This site on the DUF4326 domain-containing protein from Deinococcus confronts an antibody with two kinds of chemistry. Its mostly helical surface sets leucines, a tyrosine and small residues beside arginines, whose charged tips need polar partners or water.

Target sequence: MTHRLLGTVEIGNVRTLVKERGKTYVYVGRGRAPDGLEHAHLGNPFVVGAGYAQGEAAAAFLPWLRTEYRRGAVIRRTLEDLARRVRAGEHLVLVCWCAPRPCHAEHLRSAVLGLAAQD

Starting antibody Fv: VH: EVQLQQSGPGLVKPSQTLSLTCAISGDSINNFDSEWNWIRQSPSRGLEWLGRTYYFFKWYNDYAVSVKSRITINPDTSKNQFSLQLNSVTPEDTAVYYCARETYDTESSSDYPTEFVWGQGTMVTVSS VL: QAVVTQPASVSGSPGQSITISCTGTSSDIGSYNYVSWYQQHPGKAPKLIIYEVSKRPSGISYRFSGSKSGNTASLTISGLQAEDEANYYCSSYDRNPSFGGGTKVTVL

Predicted starting complex, target first:
């Protein structure tokens, strides 16, 4: 067996984030990344307060993400890149503003883990 | 060709659990483009969507508000089938139950499913 | 919860055109092109005949057409034939499907 141990994918909140050694912090929110965070450009296009209540924006993200992935859009390549890093043993923290409340990052985490588990 | 074959009992007593199964041929239950639905049809209410399950890196479920507290839809990837369990049934749950596959057309720009394949239907009567 | 409304029945003579209405609200049919129509003969499962307001799946006769105006979608059956006698259901989609009560078409 030549498989490496898989890395991990966690979700963090910008406001409560405490950085740990050995983890890579990737911003998945909208707008500019907080200082020192890599920006994945995976922000939720559905804005709370602009027609979406709390939780509705996260729910709307899933069908949109499925469509963008199906079409082979840039977001698919970004998820595949993150998955390659996890497959190589990297420990990712997807950082947003809304966790632990319903958050689009949960769908991103599932996609990255699912891709990383594929041979 | 995709086919859906339903199975399960046609008579259920009040307060018991209604349990049905839908076997899939011609498609894989974990196809990213397909969604697996349960819909029922009663004389008094017509067609009523109950819920769905689908795979996109993990399994997702969506349930109609009217039955959300009583319904479970489970995929079984090893058997390529999915099930319906509806708890605490009453005579108002008497209906023909259909499983159905919704599929997205990858050549369309639509975010809306474009194909619907139905199982044969199962008449379920809830009576003491 | 959104409710779409259909007439209980519509009738026509062979060769005529008939139209079945499906009325919702500005928050569903009025705002979105997520209207489908299903045909159901007795004892059979429903069959999709129109999706996305006006699109016809492969194998569905050109005699079936769909449209919408404001909050009302319409299914038109032209050149009415005996085999068109069935129940017809519209659906709207706001994250989840919502079906109309159905319209029985009778061919006189």
């Amino acid at each position: 067996m030549t498989h490496r141990l898989l890395g991990t994918v966690e979700i963090g909140n910008v406001r409560t984030l405490v950085k740990e050694r050995g983890k890579t912090y990737v911003y998945v929110g909208r707008g500019r990344a907080p200082d020192g965070l890599e920006h994945a450009h995976l922000g939720n296009p559905f804005v709370v307060g602009a027609g979406y209540a709390q939780g509705e924006a996260a729910a709307a993200f899933l069908p949109w993400l499925r469509t963008e992935y199906r079409r082979g859009a840039v977001i698919r390549r970004t998820l595949e890149d993150l998955a390659r890093r996890v497959r190589a043993g990297e420990h990712l923290v997807l950082v947003c503003w809304c966790a632990p409340r319903p958050c689009h990052a949960e769908h991103l985490r599932s996609a990255v883990l699912g891709l990383a588990a594929q041979d | 060709e995709v086919q859906l074959q339903q199975s399960g009992p046609g008579l259920v007593k009040p307060s018991q659990t209604l349990s049905l199964t839908c076997a899939i041929s011609g498609d894989s239950i974990n196809n990213f483009d397909s969604e697996w639905n349960w819909i029922r049809q009663s004389p008094s209410r017509g067609l009523e969507w109950l819920g769905r399950t689908y795979y996109f890196f993990k399994w997702y479920n969506d349930y109609a508000v009217s039955v959300k507290s009583r319904i479970t839809i489970n995929p079984d990837t090893s058997k390529n089938q999915f099930s319906l369990q509806l708890n605490s049934v009453t005579p108002e749950d008497t209906a023909v139950y259909y499983c159905a596959r919704e599929t997205y057309d990858t050549e369309s720009s639509s975010d809306y499913p474009t194909e619907f394949v139905w199982g044969q239907g199962t008449m379920v009567t809830v009576s003491s | 919860q959104a409710v779409v409304t259909q007439p209980a029945s519509v009738s026509g003579s062979p060769g005529q055109s008939i139209t079945i209405s499906c009325t919702g609200t500005s928050s569903d049919i009025g705002s979105y092109n997520y209207v489908s129509w299903y045909q159901q003969h007795p004892g059979k499962a429903p069959k999709l005949i129109i999706y996305e307001v006006s699109k016809r799946p492969s194998g569905i006769s050109y005699r079936f057409s769909g449209s919408k105006s404001g909050n009302t979608a319409s299914l038109t059956i032209s050149g009415l034939q005996a085999e068109d006698e069935a129940n017809y259901y519209c659906s709207s989609y706001d994250r989840n499907p919502s079906f109309g009560g159905g319209t029985k078409v009778t061919v006189l």

All structures and effects on binding described here were computed, with none measured in an experiment. HC and LC mark the antibody's heavy and light chains, unmarked residues belong to the target, and numbering is sequential along each chain.

In the starting design, the first baseline, CDR-H2 covered the hydrophobic patch, while HC Glu35 and HC Asp33 formed salt bridges with Arg66 and Arg70.

The first variant, HC Phe57Ile with HC Lys58Val, gave a large predicted loss. In CDR-H2, HC Phe57 had rested on Tyr69, Ala111, Gly114 and Leu115, and HC Lys58 on Ser110. The variant could not be placed reliably. Branched side chains may fit poorly here, but the two mutations could not be judged separately.

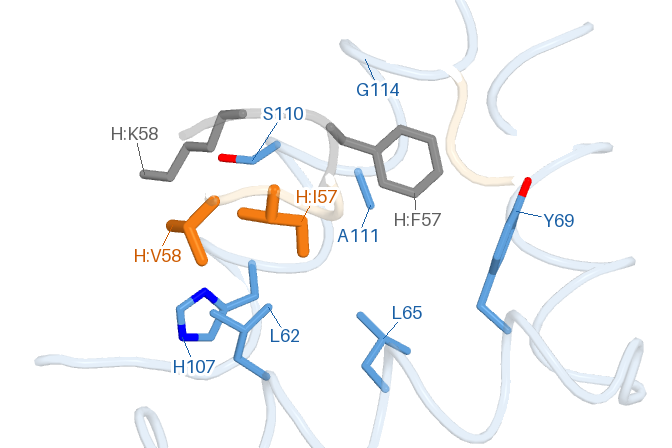
HC Phe57Ile and HC Lys58Val near Tyr69, Ser110, Ala111 and Gly114, with old side chains gray, new ones orange and target residues blue. The close-ups each come from a single predicted structure, whose polar contacts are dashed; only those that persist from model to model count as bonds in the text.

HC Phe56Val was predicted to weaken binding greatly. The neighboring phenylalanine had spanned Leu62, Leu65, Arg66 and Tyr69, and with valine no dependable pose emerged. Valine was probably too short to cover that stretch of helix.

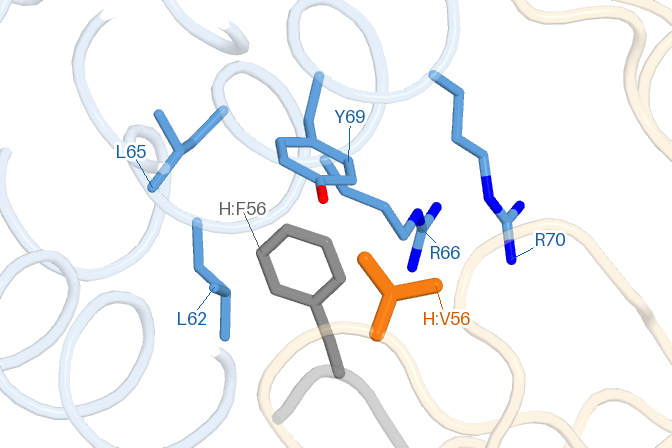
HC Phe56Val beside Leu62, Leu65, Arg66 and Tyr69.

HC Phe57Trp also brought a large predicted loss, leaving the binding pose uncertain. Although tryptophan kept the aromatic character, its double ring may have been too bulky for the space by Tyr69, Ala111, Gly114 and Leu115.

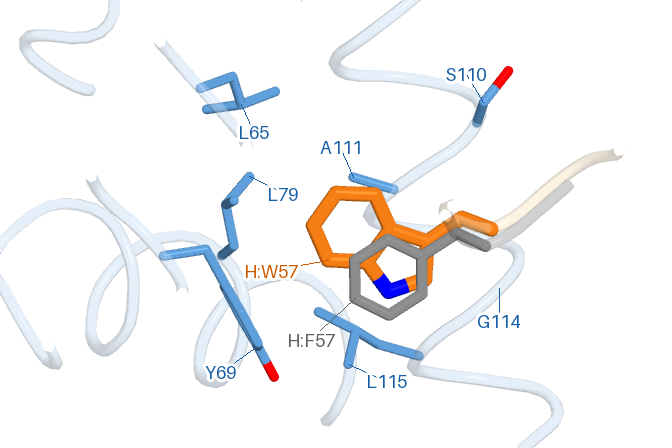
HC Phe57Trp among Tyr69, Ala111, Gly114 and Leu115.

HC Phe56Trp produced a predicted gain and became the baseline. Tryptophan kept the contacts with Leu62, Leu65, Arg66 and Tyr69 and also reached Ala111. HC Glu35 stopped packing against Arg66 but kept its salt bridge. The larger ring presumably buried more hydrophobic surface, which would also account for the valine result.

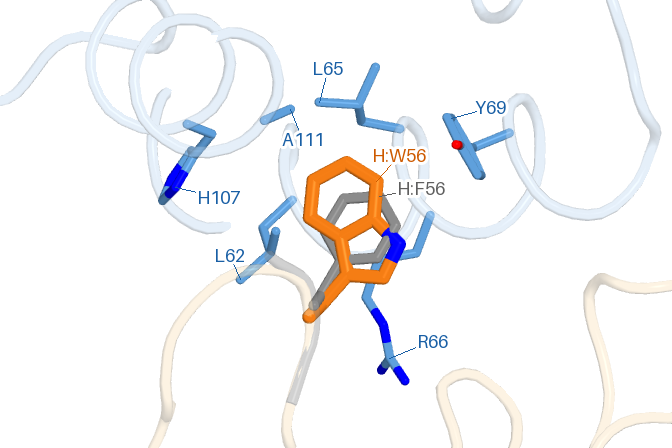
HC Phe56Trp with Leu62, Leu65, Arg66, Tyr69 and Ala111.

Combining HC Glu35Asp with HC Phe57Tyr was predicted to weaken binding sharply. The first shortened the CDR-H1 acid paired with Arg66, and the second added a hydroxyl to the ring by Leu115. With no trustworthy pose, either a strained salt bridge or a poorly accommodated polar group could have been responsible.

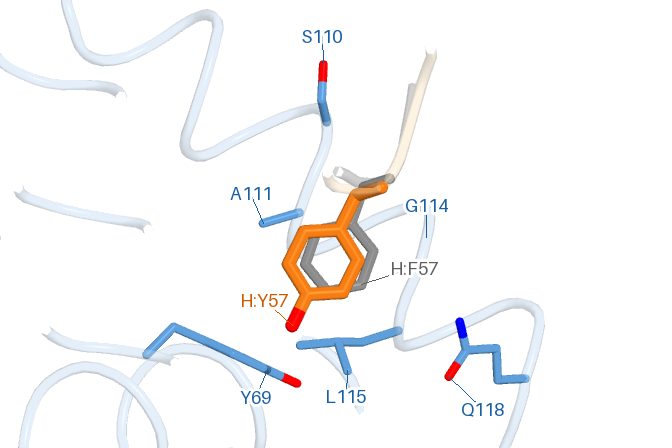
HC Phe57Tyr near Tyr69, Ala111, Gly114 and Leu115, with the variant overlaid on the earlier design's pose.

HC Lys58Asn with HC Tyr60Asn led to a large predicted loss. HC Lys58 had only grazed Ser110, whereas HC Tyr60, also in CDR-H2, had packed against Leu62 and hydrogen-bonded to His107. The variant had no reliable placement. Losing the tyrosine seemed the likelier cause, since asparagine lacks its ring and reach, but the pair did not establish that.

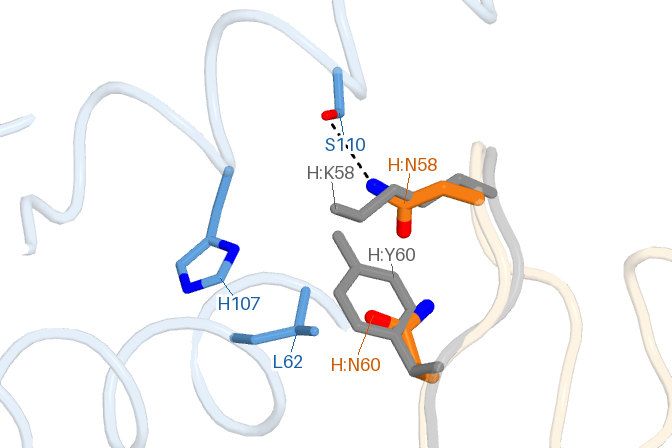
HC Lys58Asn and HC Tyr60Asn near Leu62, His107 and Ser110.

For HC Phe57Leu, the result was again a large predicted loss. Leucine still touched Ala111, Gly114 and Leu115 but no longer met Tyr69, and the bond from HC Tyr60 to His107 disappeared. Hydrophobicity alone was apparently insufficient; a flat ring of the right size may both reach Tyr69 and steady the loop.

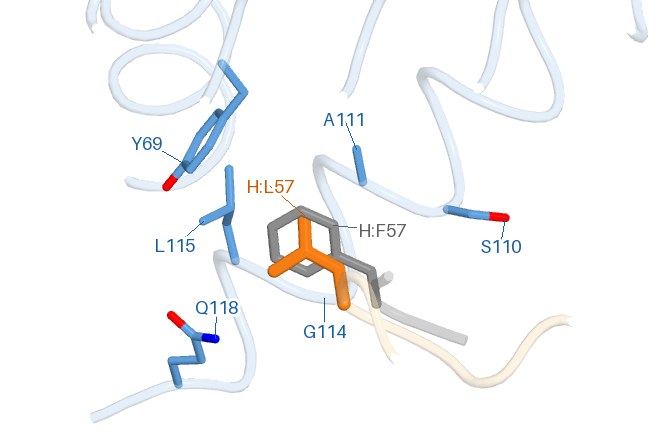
HC Phe57Leu beside Tyr69, Ala111, Gly114 and Leu115.

HC Trp56Phe together with HC Tyr60Phe was predicted to weaken binding severely. These mutations removed the larger ring that reached Ala111 and the hydroxyl suited to bonding with His107, and the pose became unclear. Because the starting design had a defined pose with HC Phe56, suspicion fell on the missing hydroxyl, though it was never removed alone.

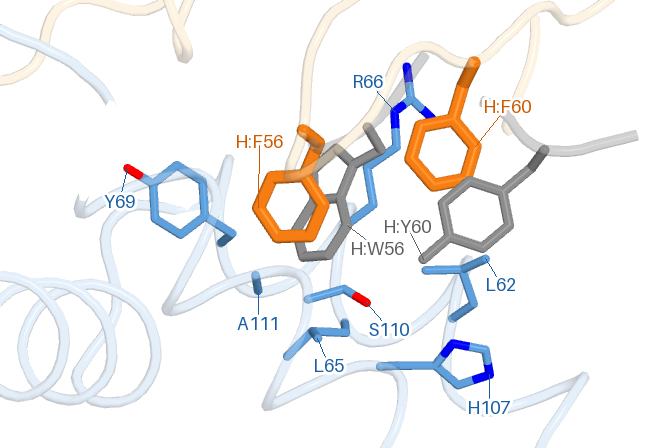
HC Trp56Phe and HC Tyr60Phe around Leu62, Arg66, Tyr69, His107 and Ala111.

In CDR-H3, HC Glu107Asp with HC Ser108Gly yielded a predicted gain, and both were carried forward. Neither original residue had contacted the target consistently. The aspartate now brushed Arg70 and Arg71, and the glycine backbone hydrogen-bonded to Arg71. Glycine's flexibility may have let the loop approach the arginines, though the shorter acid could also have contributed.

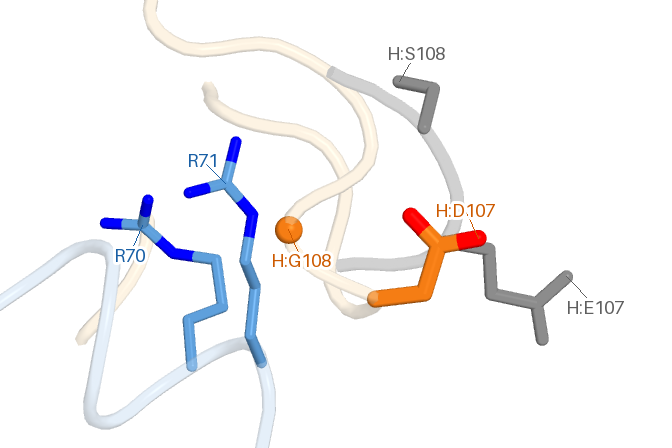
HC Glu107Asp and HC Ser108Gly by Arg70 and Arg71, with the old binder overlaid on the new pose.

HC Gly108Asn resulted in a predicted loss. The backbone bond to Arg71 gave way to a marginal contact with Arg70. Since serine had not made that bond either, the loop may have needed a residue without a side chain to form it.

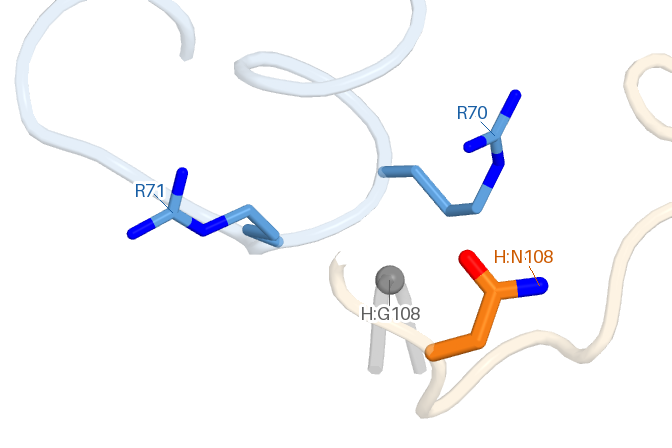
HC Gly108Asn next to Arg70 and Arg71.

Pairing HC Phe57Val with HC Thr106Trp caused a large predicted loss. Valine removed the ring from Tyr69, while tryptophan added bulk in CDR-H3 where threonine had just skimmed Arg70. No credible pose was obtained. The outcome matched the other replacements of HC Phe57, so it said little about the tryptophan.

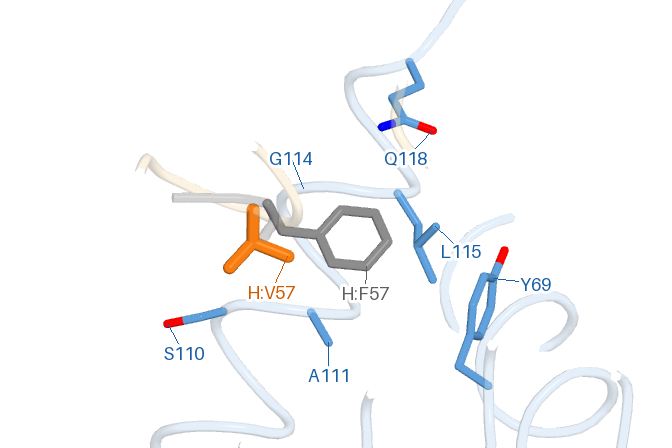
HC Phe57Val near Tyr69, Ala111, Gly114 and Leu115.

HC Asp33Tyr with HC Glu102Phe was predicted to strengthen binding, and this variant became the baseline. In CDR-H1, a salt bridge to Arg70 was exchanged for tyrosine packing, plausible chemistry because aromatic rings can lie against arginine. HC position 102, in CDR-H3, had no lasting target contact before or after. Elsewhere, HC Ser110 gained a backbone bond to Arg70, and HC Phe32 packed against Tyr69 while losing its backbone bond to Arg66. The loops may have resettled, and neither mutation could be credited alone.

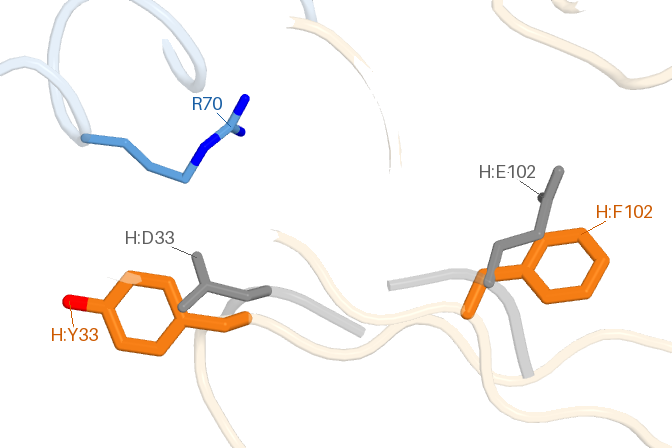
HC Asp33Tyr and HC Glu102Phe, shown with Arg70.

HC Asp111Glu left predicted binding essentially unchanged. This CDR-H3 aspartate had by then formed a salt bridge with Arg71, whereas glutamate made only glancing contacts with Thr67, Arg70 and Arg71. Keeping a negative charge nearby may have been enough.

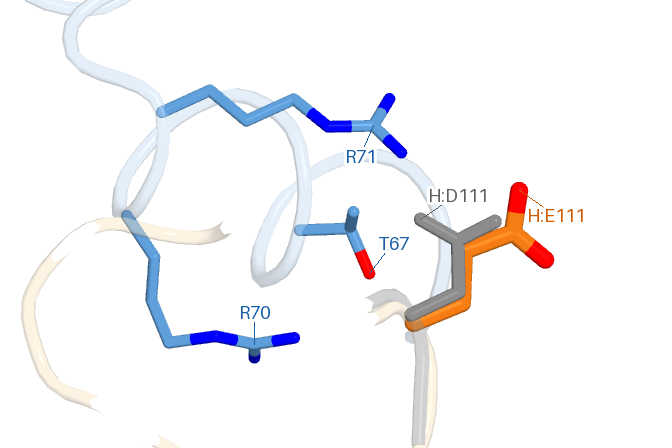
HC Asp111Glu near Thr67, Arg70 and Arg71.

HC Glu35Asp with HC Trp56Phe gave a predicted loss. Aspartate preserved the Arg66 salt bridge, but phenylalanine fell short of Ala111. Also lost were the packing of HC Lys58 on Ser110 and of HC Tyr60 on His107, and the backbone bond from HC Ser110 to Arg70. The smaller ring was a likely contributor, given the earlier comparison at that position, although the shorter acid may have shared the cost.

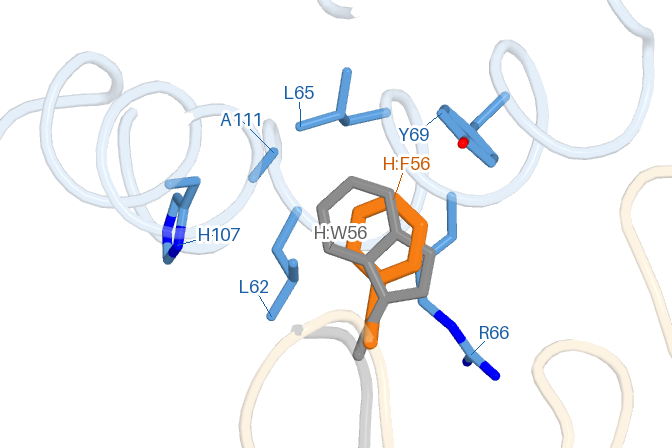
HC Trp56Phe with Leu62, Leu65, Arg66, Tyr69 and Ala111.

HC Asp111Glu combined with LC Tyr93Gln made no appreciable difference to predicted binding. Glutamate again traded the Arg71 salt bridge for light contacts with Thr67 and the two arginines. The CDR-L3 position stayed out of regular contact with the target, which probably explained its tolerance. The baseline was kept.

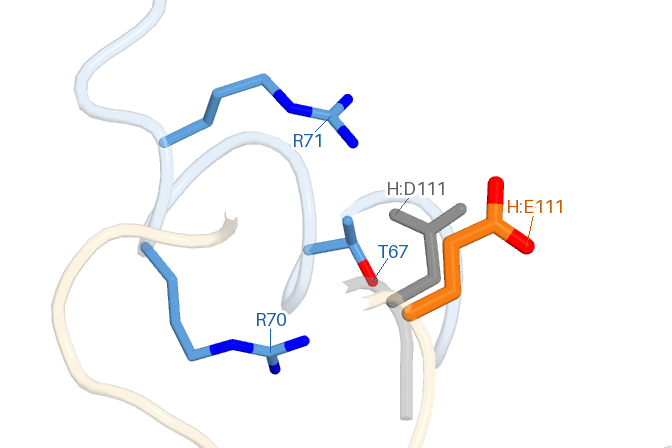
HC Asp111Glu beside Thr67, Arg70 and Arg71.

HC Asn31Ser with HC Asp111Glu was likewise predicted to be neutral and was not adopted. Neither asparagine nor serine at this CDR-H1 position engaged the target steadily. This time glutamate retained the Arg71 salt bridge, suggesting that its exact geometry mattered little.

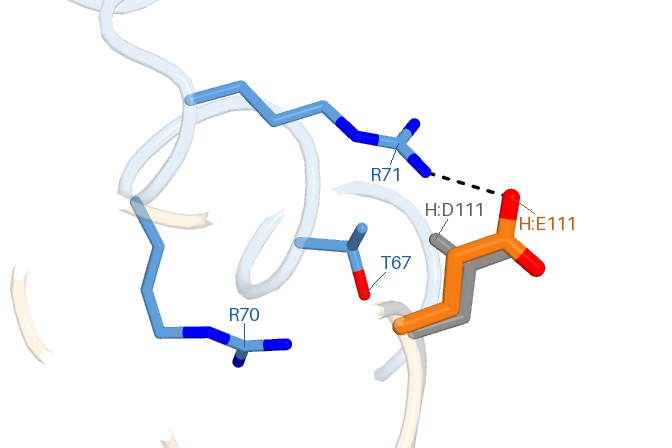
HC Asp111Glu shown with Thr67, Arg70 and Arg71.

The best design carried HC Asp33Tyr, Phe56Trp, Glu102Phe, Glu107Asp and Ser108Gly, with the LC unchanged. It showed a large predicted gain over the start, with a confidently modelled interface.

Final antibody Fv: VH: EVQLQQSGPGLVKPSQTLSLTCAISGDSINNFYSEWNWIRQSPSRGLEWLGRTYYWFKWYNDYAVSVKSRITINPDTSKNQFSLQLNSVTPEDTAVYYCARFTYDTDGSSDYPTEFVWGQGTMVTVSS VL: QAVVTQPASVSGSPGQSITISCTGTSSDIGSYNYVSWYQQHPGKAPKLIIYEVSKRPSGISYRFSGSKSGNTASLTISGLQAEDEANYYCSSYDRNPSFGGGTKVTVL

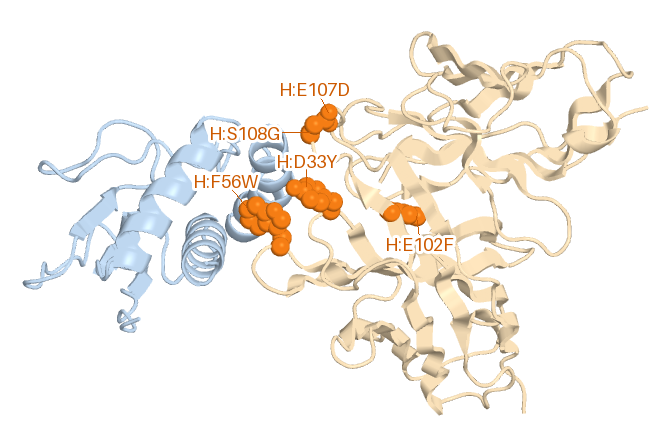
The whole final complex, with the target pale blue, the binder pale orange and side chains that differ from the start as orange spheres.

Overall, the predictions favored an aromatic CDR-H2 fitted closely to the target's helices. That meant tryptophan at HC 56 to span Leu62, Leu65, Arg66, Tyr69 and Ala111, phenylalanine at HC 57 against Tyr69, Ala111, Gly114 and Leu115, and probably tyrosine at HC 60 to meet Leu62 and bond with His107. Around the arginines, they favored a mixture: an acid at HC 35 for Arg66, either acid at HC 111 near Arg71, and glycine at HC 108. Aromatic packing on Arg70 came from HC Tyr104 and HC Tyr33, the latter supported only together with HC Phe102. The LC contributed little direct contact beyond LC Arg95 on Ala60. The changes to avoid were shrinking HC 56, replacing HC Phe57 with an aliphatic residue or a larger ring, putting asparagine at HC 108 and, on evidence from paired mutations only, removing HC Tyr60 or its hydroxyl.